# Reworking an antibody against holo-[acyl-carrier-protein] synthase

The starting design was an antibody Fv modelled against bacterial holo-[acyl-carrier-protein] synthase. Its heavy chain (HC) lay across the target's strands and a neighbouring helix, while its light chain (LC) reached another helical patch and a loop. Every structure and binding outcome here was computed, and none was measured.

Target: MIVGTGVDLAEVDRIQRSIERYGDKFIKRIYTPGEIAYVERKANKFERYAARFAAKEAGMKAIGTGWRHGVRWQDFEVANLRTGKPTLLLHGVAARYAEKLGVKNIALSITHTAALGMAHVILEN

Starting design: VH: QVQLVQSGAEVKKPGSSVKVSCKASGGSSLFSFFSWVRQAPGQGLEYLGYIVPLNDFTNYNEKFKGRVTITADKSTSTAYMELSSLRSEDTAVYYCARKDPSDDDDDGELGVWGQGTMVTVSS VL: DVVMTQSPLSLPVTLGQPASISCRSSQSLVDFDGDNYLNWFQQRPGQSPRRLIYKASNRASGVPDRFSGSGSGTDFTLKISRVEAEDVGVYYCMQSWLQPLTFGQGTKLEIK

In silico complex, binder last:
């Protein structure tokens, strides 16, 4: 049974401008150390940051809490399986909400163009 | 309270493999990491890696990459650590550990530990 | 890897007296929100490690008030206000900011 879904679009230019204007303050507020390390090794880093921003927003929408009740951006972490496939790790308060929903499986899909990052999260019990 | 119970001691020959189990009881969470740490006799603690049972995501200490495999069985709340191509320097107590899910604000690591499994590698 | 350096490595202490253990990391352990991802563990002889402190200064559940942690960035301290016989063992700091998790060398606390 699907117990939650979320989708989000993030504009690459908006993410790039936020990073250029606010630097480490923006990056460290939104992204985990692991996400930063991964993205900073890659070309097209702004597209990859935008896609991860969208994934975190989609995850938050899927659990249904909003950015409140102690749910933080770093509670959602995009990581890559050995196959290279992205997956969503849940931490802290977000993980506790997902557990209360009975979540037993998470599906994540990420795509992007030069202009947009998109992510879709499905939570199943 | 959460408890971690590990499999019994093992004696192995060089070049073989060992697989240690760690069963969680008393409030297991699919979102908690199972971490593995070892301690050679008279030595300090050394981190091997972790698994997230929900996603089967693993992260290994590069020192052991290629020799260590960590797996999990969600249905039994059990994690496994397998170390291959054993050498005498792999003789150690192997611990599993994870976050303590009973502390709402506990973002710390390794809050709950298993009893340890002695693995002896000798010819 | 983040290198964790403890001092002293051997710490003989008289019962009832204070003890202090230092831990230094090779890079900062502070996240965006100002939290320090430094942990302290106690390992009594023949036992598994037990977590004492997480996020530099938070006592884990069931840890006596005589244990306290402090510090930020790269320099951290564990203090025992009045050492008791049961405090004998090895103490480890550990950083949990970056993978792989790394431990200090350990500090052996002995009653003298």
């Amino acid at each position: 049974m699907i117990v939650g879904t979320g989708v989000d679009l993030a504009e690459v230019d908006r993410i790039q401008r936020s990073i250029e204007r606010y630097g480490d303050k923006f990056i460290k507020r939104i992204y985990t150390p692991g996400e930063i390390a991964y993205v900073e090794r890659k070309a097209n880093k702004f597209e990859r940051y935008a896609a991860r921003f969208a994934a975190k927003e989609a995850g938050m929408k899927a659990i249904g809490t909003g950015w409140r009740h102690g749910v933080r951006w770093q509670d959602f972490e995009v990581a890559n399986l050995r196959t290279g496939k992205p997956t969503l790790l849940l931490h802290g308060v977000a993980a506790r909400y997902a557990e209360k929903l009975g979540v037993k499986n998470i599906a994540l899909s990420i795509t992007h163009t030069a202009a947009l990052g998109m992510a879709h999260v499905i939570l199943e019990n | 309270q959460v408890q971690l119970v590990q499999s019994g001691a093992e004696v192995k020959k060089p070049g073989s493999s060992v697989k240690v189990s760690c069963k969680a009881s008393g409030g297991s969470s699919l979102f908690s990491f199972f971490s593995w740490v070892r301690q050679a006799p008279g030595q300090g603690l050394e981190y091997l890696g972790y698994i997230v049972p929900l996603n089967d995501f693993t992260n290994y200490n590069e020192k052991f990459k290629g020799r260590v495999t960590i797996t999990a069985d969600k249905s039994t709340s059990t994690a496994y650590m397998e170390l291959s191509s054993l050498r005498s320097e792999d003789t150690a107590v192997y611990y599993c550990a994870r976050k303590d899910p009973s502390d709402d604000d506990d973002d710390g690591e390794l809050g709950v530990w298993g009893q340890g499994t002695m693995v002896t590698v000798s010819s | 890897d983040v290198v964790m350096t403890q001092s002293p490595l051997s710490l003989p202490v008289t019962l009832g007296q204070p003890a202090s253990i230092s831990c230094r990391s090779s890079q900062s352990l502070v996240d965006f929100d100002g939290d320090n991802y430094l942990n302290w563990f106690q390992q009594r002889p023949g036992q598994s490690p037990r977590r004492l402190i997480y996020k530099a200064s938070n006592r884990a559940s069931g840890v006596p008030d005589r244990f306290s942690g402090s510090g930020s960035g790269t320099d951290f301290t564990l203090k025992i206000s009045r050492v008791e016989a049961e405090d004998v063992g090895v103490y480890y700091c550990m950083q949990s900011w970056l993978q792989p998790l790394t431990f200090g060398q350990g500090t052996k606390l002995e009653i003298k």

Numbering runs sequentially along each chain, and residues given without HC or LC belong to the target.

HC F31 nestled among L90, A95, A98, E99 and V103, while HC L54, HC N55 and HC F57 covered the strands. LC D33 formed a salt bridge with R72.

## HC F57Y

HC F57, in CDR-H2, rested against the target's A79, N80, L81 and L89. Tyrosine here was predicted to be damaging, so the starting design remained the baseline. The variant could not be placed reliably, leaving no contacts to explain the cost of an added hydroxyl.

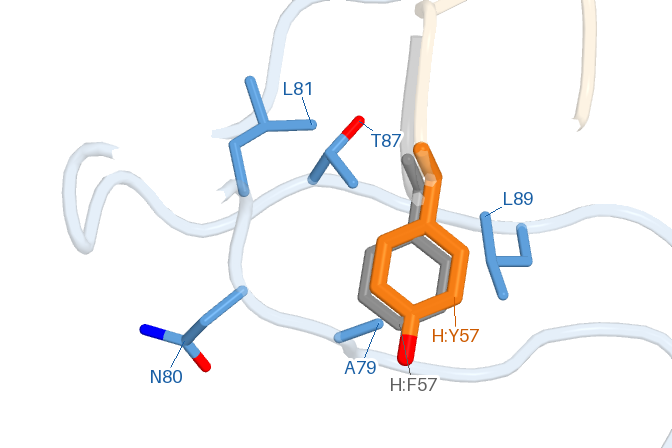
HC F57Y beside A79, N80, L81 and L89, with the old side chain gray, the new one orange and target residues blue. In every panel, a dashed line is a polar contact in that particular model; a bond that most other predictions lack is treated as absent in the text.

## LC W97Y

LC W97, in CDR-L3, leaned on P33. Its replacement with tyrosine was predicted to be advantageous and entered the baseline. The smaller ring only grazed P33. Tryptophan's bulk was apparently unnecessary, though reduced contact does not itself explain the gain.

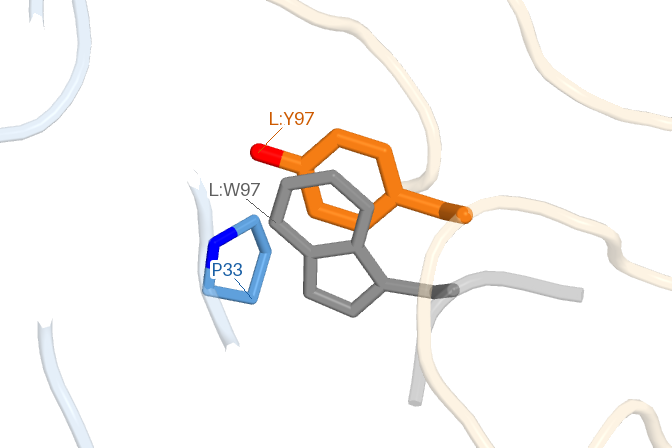
LC W97Y next to the target's P33.

## HC S28K + HC F31L + HC L54G + LC D35N

HC F31 occupied the patch around A95 and A98, and HC L54 met K104 and I106. HC S28 merely brushed E99, while LC D35 had no lasting partner. The combination was predicted to be severely damaging and was dropped. No dependable pose emerged. Shrinking two hydrophobic side chains plausibly removed important packing, but no single replacement can be blamed.

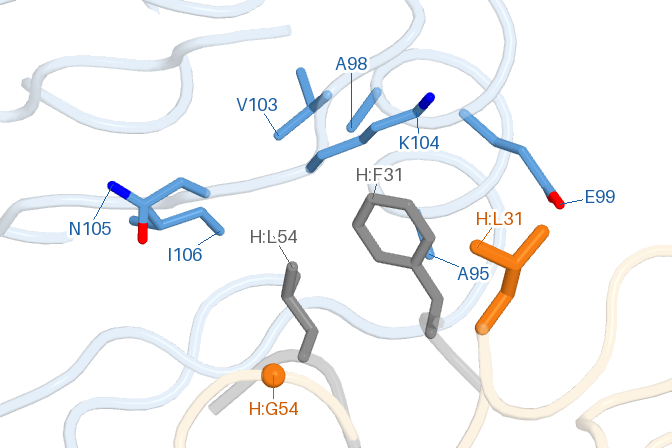
HC F31L and HC L54G laid onto the earlier pose, near A95, A98, E99, K104 and I106.

## HC D107P

HC D107, in CDR-H3, made no consistent contact with the target. Proline was predicted to be advantageous and was carried forward. It settled against H91, although a hydrogen bond from the HC D104 backbone to R96 disappeared. Proline restricts backbone motion and offers a nonpolar ring, so both loop shape and packing may have helped.

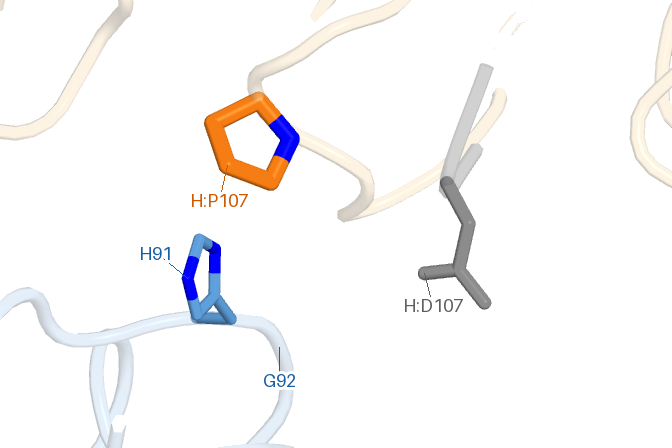
HC D107P near H91 and G92, with the old binder laid onto the new pose.

## HC N55Q

HC N55 hydrogen-bonded to T87 and the backbone of L88, and touched L89. Lengthening it to glutamine was predicted to be damaging, and the baseline stood. The L88 bond survived and HC V52 gained contact with L89, but the T87 bond gave way to simple packing. The extra methylene probably carried the amide too far to serve both partners.

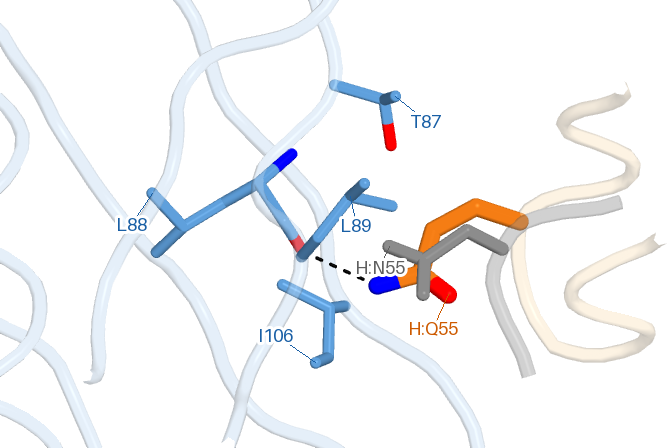
HC N55Q among T87, L88, L89 and I106.

## HC L30W + HC F31I + HC D105K + LC Y37A

In the baseline, HC L30 contacted K104, and HC F31 lay against A95, A98 and E99. LC Y37 skimmed R72, and HC D105 had no regular partner. This set was predicted to be highly damaging and was discarded. The antibody adopted a different pose, with HC W30 against E40 and K45, HC K105 just reaching A43 and N44, and HC I31 and LC A37 disengaged. Losing the HC F31 ring may have contributed, although its effect was not isolated.

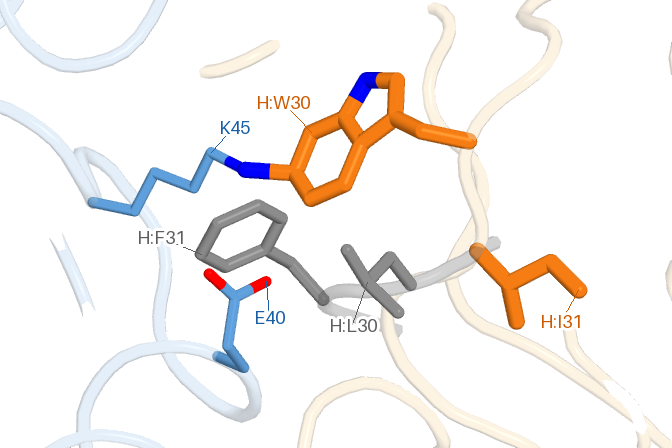
HC F31I and HC L30W with E40 and K45, the old binder laid onto the new pose.

## HC F57Y on the updated baseline

HC F57 now touched T87 as well as A79, N80, L81 and L89. This time tyrosine was predicted to be tolerated, with no clear gain, and was not kept. It retained those contacts except T87. The contrast with the first variant suggests that its effect depended on the surrounding design.

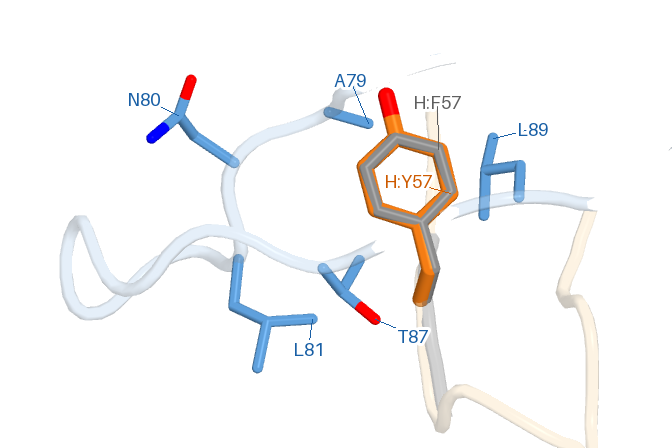
HC F57Y against A79, N80, L81, T87 and L89.

## HC F31P

The ring of HC F31, in CDR-H1, covered the helical residues A95, A98 and E99. Proline alone was predicted to be severely damaging, so phenylalanine stayed. The variant had no trustworthy placement on the target. Proline lacks phenylalanine's reach and may also have distorted the loop.

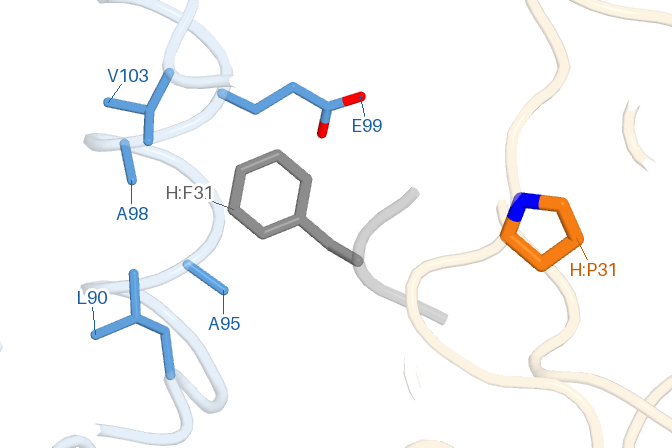
HC F31P laid onto the earlier pose, beside L90, A95, A98, E99 and V103.

## HC F57Y + HC D104L + LC D31N + LC F32Y

HC F57 sat on its strand patch, and HC D104 lacked a stable contact. In CDR-L1, LC D31 formed a salt bridge with R72 and LC F32 rested on R29. Together, the replacements were predicted to be advantageous, and all four joined the baseline.

HC Y57 preserved the strand contacts, while HC L104 reached G92, V93 and R96. LC N31 traded the salt bridge for a hydrogen bond to Q74, and LC Y32 touched both K28 and R29. Elsewhere, HC P101 gained a backbone-to-backbone hydrogen bond with G92, HC N55 packed against T87, and HC S102 met A95 as HC F31 lost it. Exchanging a carboxylate for leucine may have let CDR-H3 settle along the helix, but the credit belongs to the group.

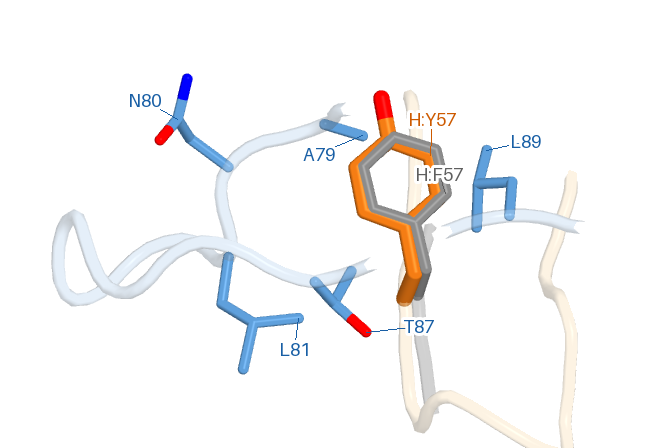
HC F57Y, one of the four replacements, with A79, N80, L81, T87 and L89.

## HC N55Q on the updated baseline

HC N55 still bonded to T87 and the L88 backbone while lying against T87 and L89. Glutamine was again predicted to be damaging and was rejected. The T87 hydrogen bond vanished once more, and a new one between HC S29 and E99 apparently did not compensate. The repeat strengthened the case that side-chain length mattered here.

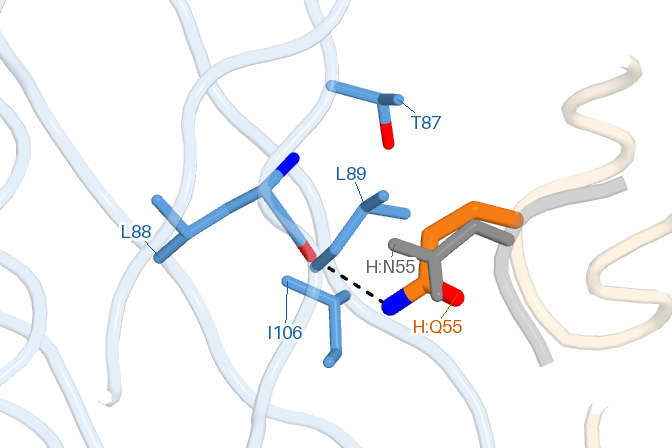
HC N55Q alongside T87, L88, L89 and I106.

## HC S32A

HC S32 had no persistent contact with the target. Alanine was predicted to be tolerated, leaving the baseline unchanged. It made no contact either, although HC F31 regained A95. The serine hydroxyl therefore seemed dispensable.

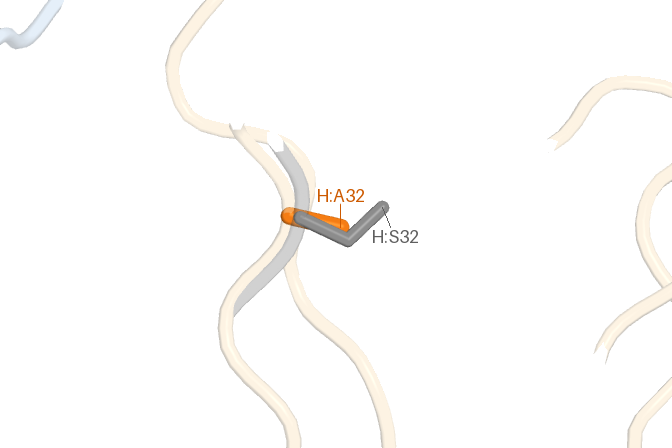
HC S32A, with no target residue close enough to draw.

## HC S102E

HC S102 fitted against A95 and R96, hydrogen-bonding to E99 and, through its backbone, to R96. The glutamate variant was predicted to be damaging and was set aside. It kept the R96 bond but put a negative charge near E99, probably turning attraction into repulsion. The bonds from HC P101 to G92 and LC N31 to Q74 were also lost, though HC S29 and HC F31 gained contacts.

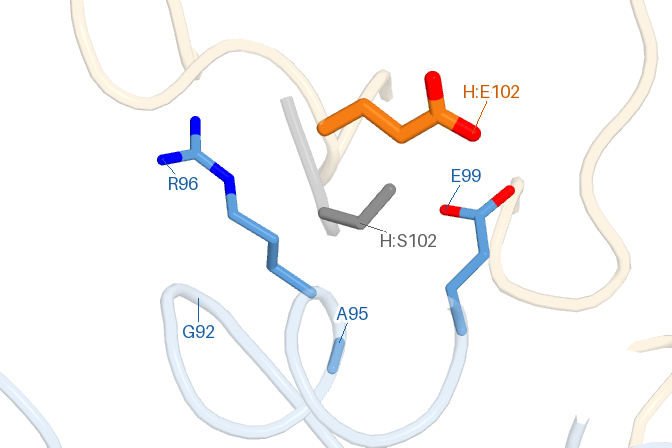
HC S102E near G92, A95, R96 and E99.

## HC S102F

Phenylalanine next replaced the same serine, which touched A95, R96 and E99. It too was predicted to be damaging, and serine remained. The ring found no stable partner, HC P101 lost its G92 bond and HC L104 left V93, although HC F31 packed more widely. Since an uncharged residue also fared poorly, limited space may have mattered for both variants.

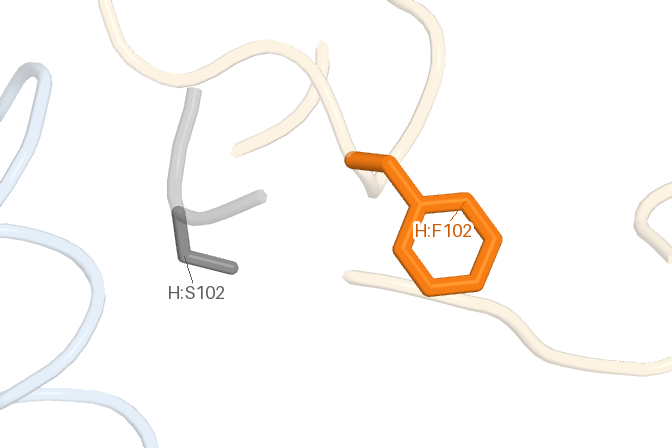
HC S102F, with the old binder laid onto the new pose and no target residue near enough to draw.

## HC D56E

HC D56 made only glancing contact with L81. Glutamate was predicted to be tolerated but brought no benefit and was not adopted. It touched L81 just as lightly, suggesting that the extra reach found nothing useful.

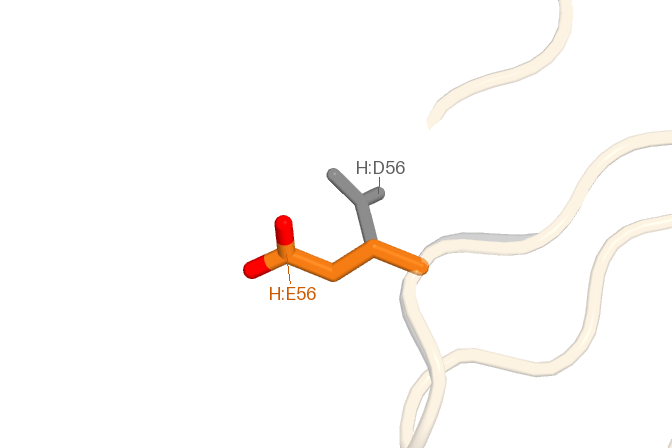
HC D56E, with no target residue within drawing distance.

## LC L98Y

LC L98 lay against P33. With tyrosine the prediction was essentially neutral, and the baseline held. The ring maintained the P33 contact, while LC N31 lost its bond to Q74. Either side chain seemed able to supply the nonpolar surface that suits a proline.

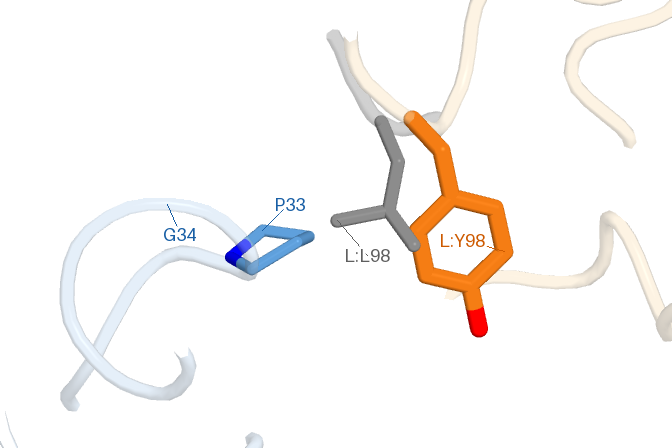
LC L98Y beside P33 and G34.

## The final design

The best design carried HC F57Y + HC D104L + HC D107P + LC D31N + LC F32Y + LC W97Y and was predicted to be far better than the start.

Final design: VH: QVQLVQSGAEVKKPGSSVKVSCKASGGSSLFSFFSWVRQAPGQGLEYLGYIVPLNDYTNYNEKFKGRVTITADKSTSTAYMELSSLRSEDTAVYYCARKDPSDLDDPGELGVWGQGTMVTVSS VL: DVVMTQSPLSLPVTLGQPASISCRSSQSLVNYDGDNYLNWFQQRPGQSPRRLIYKASNRASGVPDRFSGSGSGTDFTLKISRVEAEDVGVYYCMQSYLQPLTFGQGTKLEIK

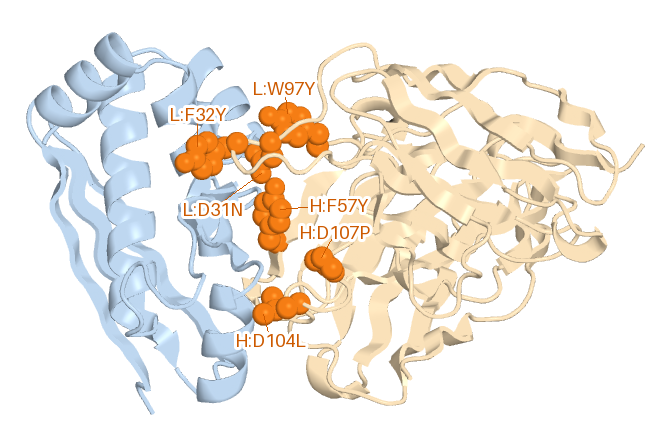
The final complex, with the target pale blue, the binder pale orange and side chains that differ from the start as orange spheres.

## What this target wants from a binder

On the target's strands, the predictions favored an aromatic ring at HC 57 and asparagine at HC 55, whose short amide reached both T87 and the L88 backbone. Beside them, HC L54 supplied nonpolar packing against K104 and I106.

Along the helix from V93 to E99, they favored phenylalanine at HC 31 and a small hydrogen-bonding serine at HC 102. Proline at HC 107 helped on its own, although its H91 contact was absent from the final interface. Leucine at HC 104 added packing, but was tested only in combination.

On the light chain, tyrosine was preferred to tryptophan at LC 97, beside P33. The best model also placed LC Y32 against K28 and R29, LC N31 by Q74 and the acidic LC D33 opposite R72. HC 32, HC 56 and LC 98 each accepted the one replacement tried.

The predictions argued against lengthening HC N55, putting bulk or negative charge at HC 102, and giving up HC F31, which was missing from every severely damaged variant.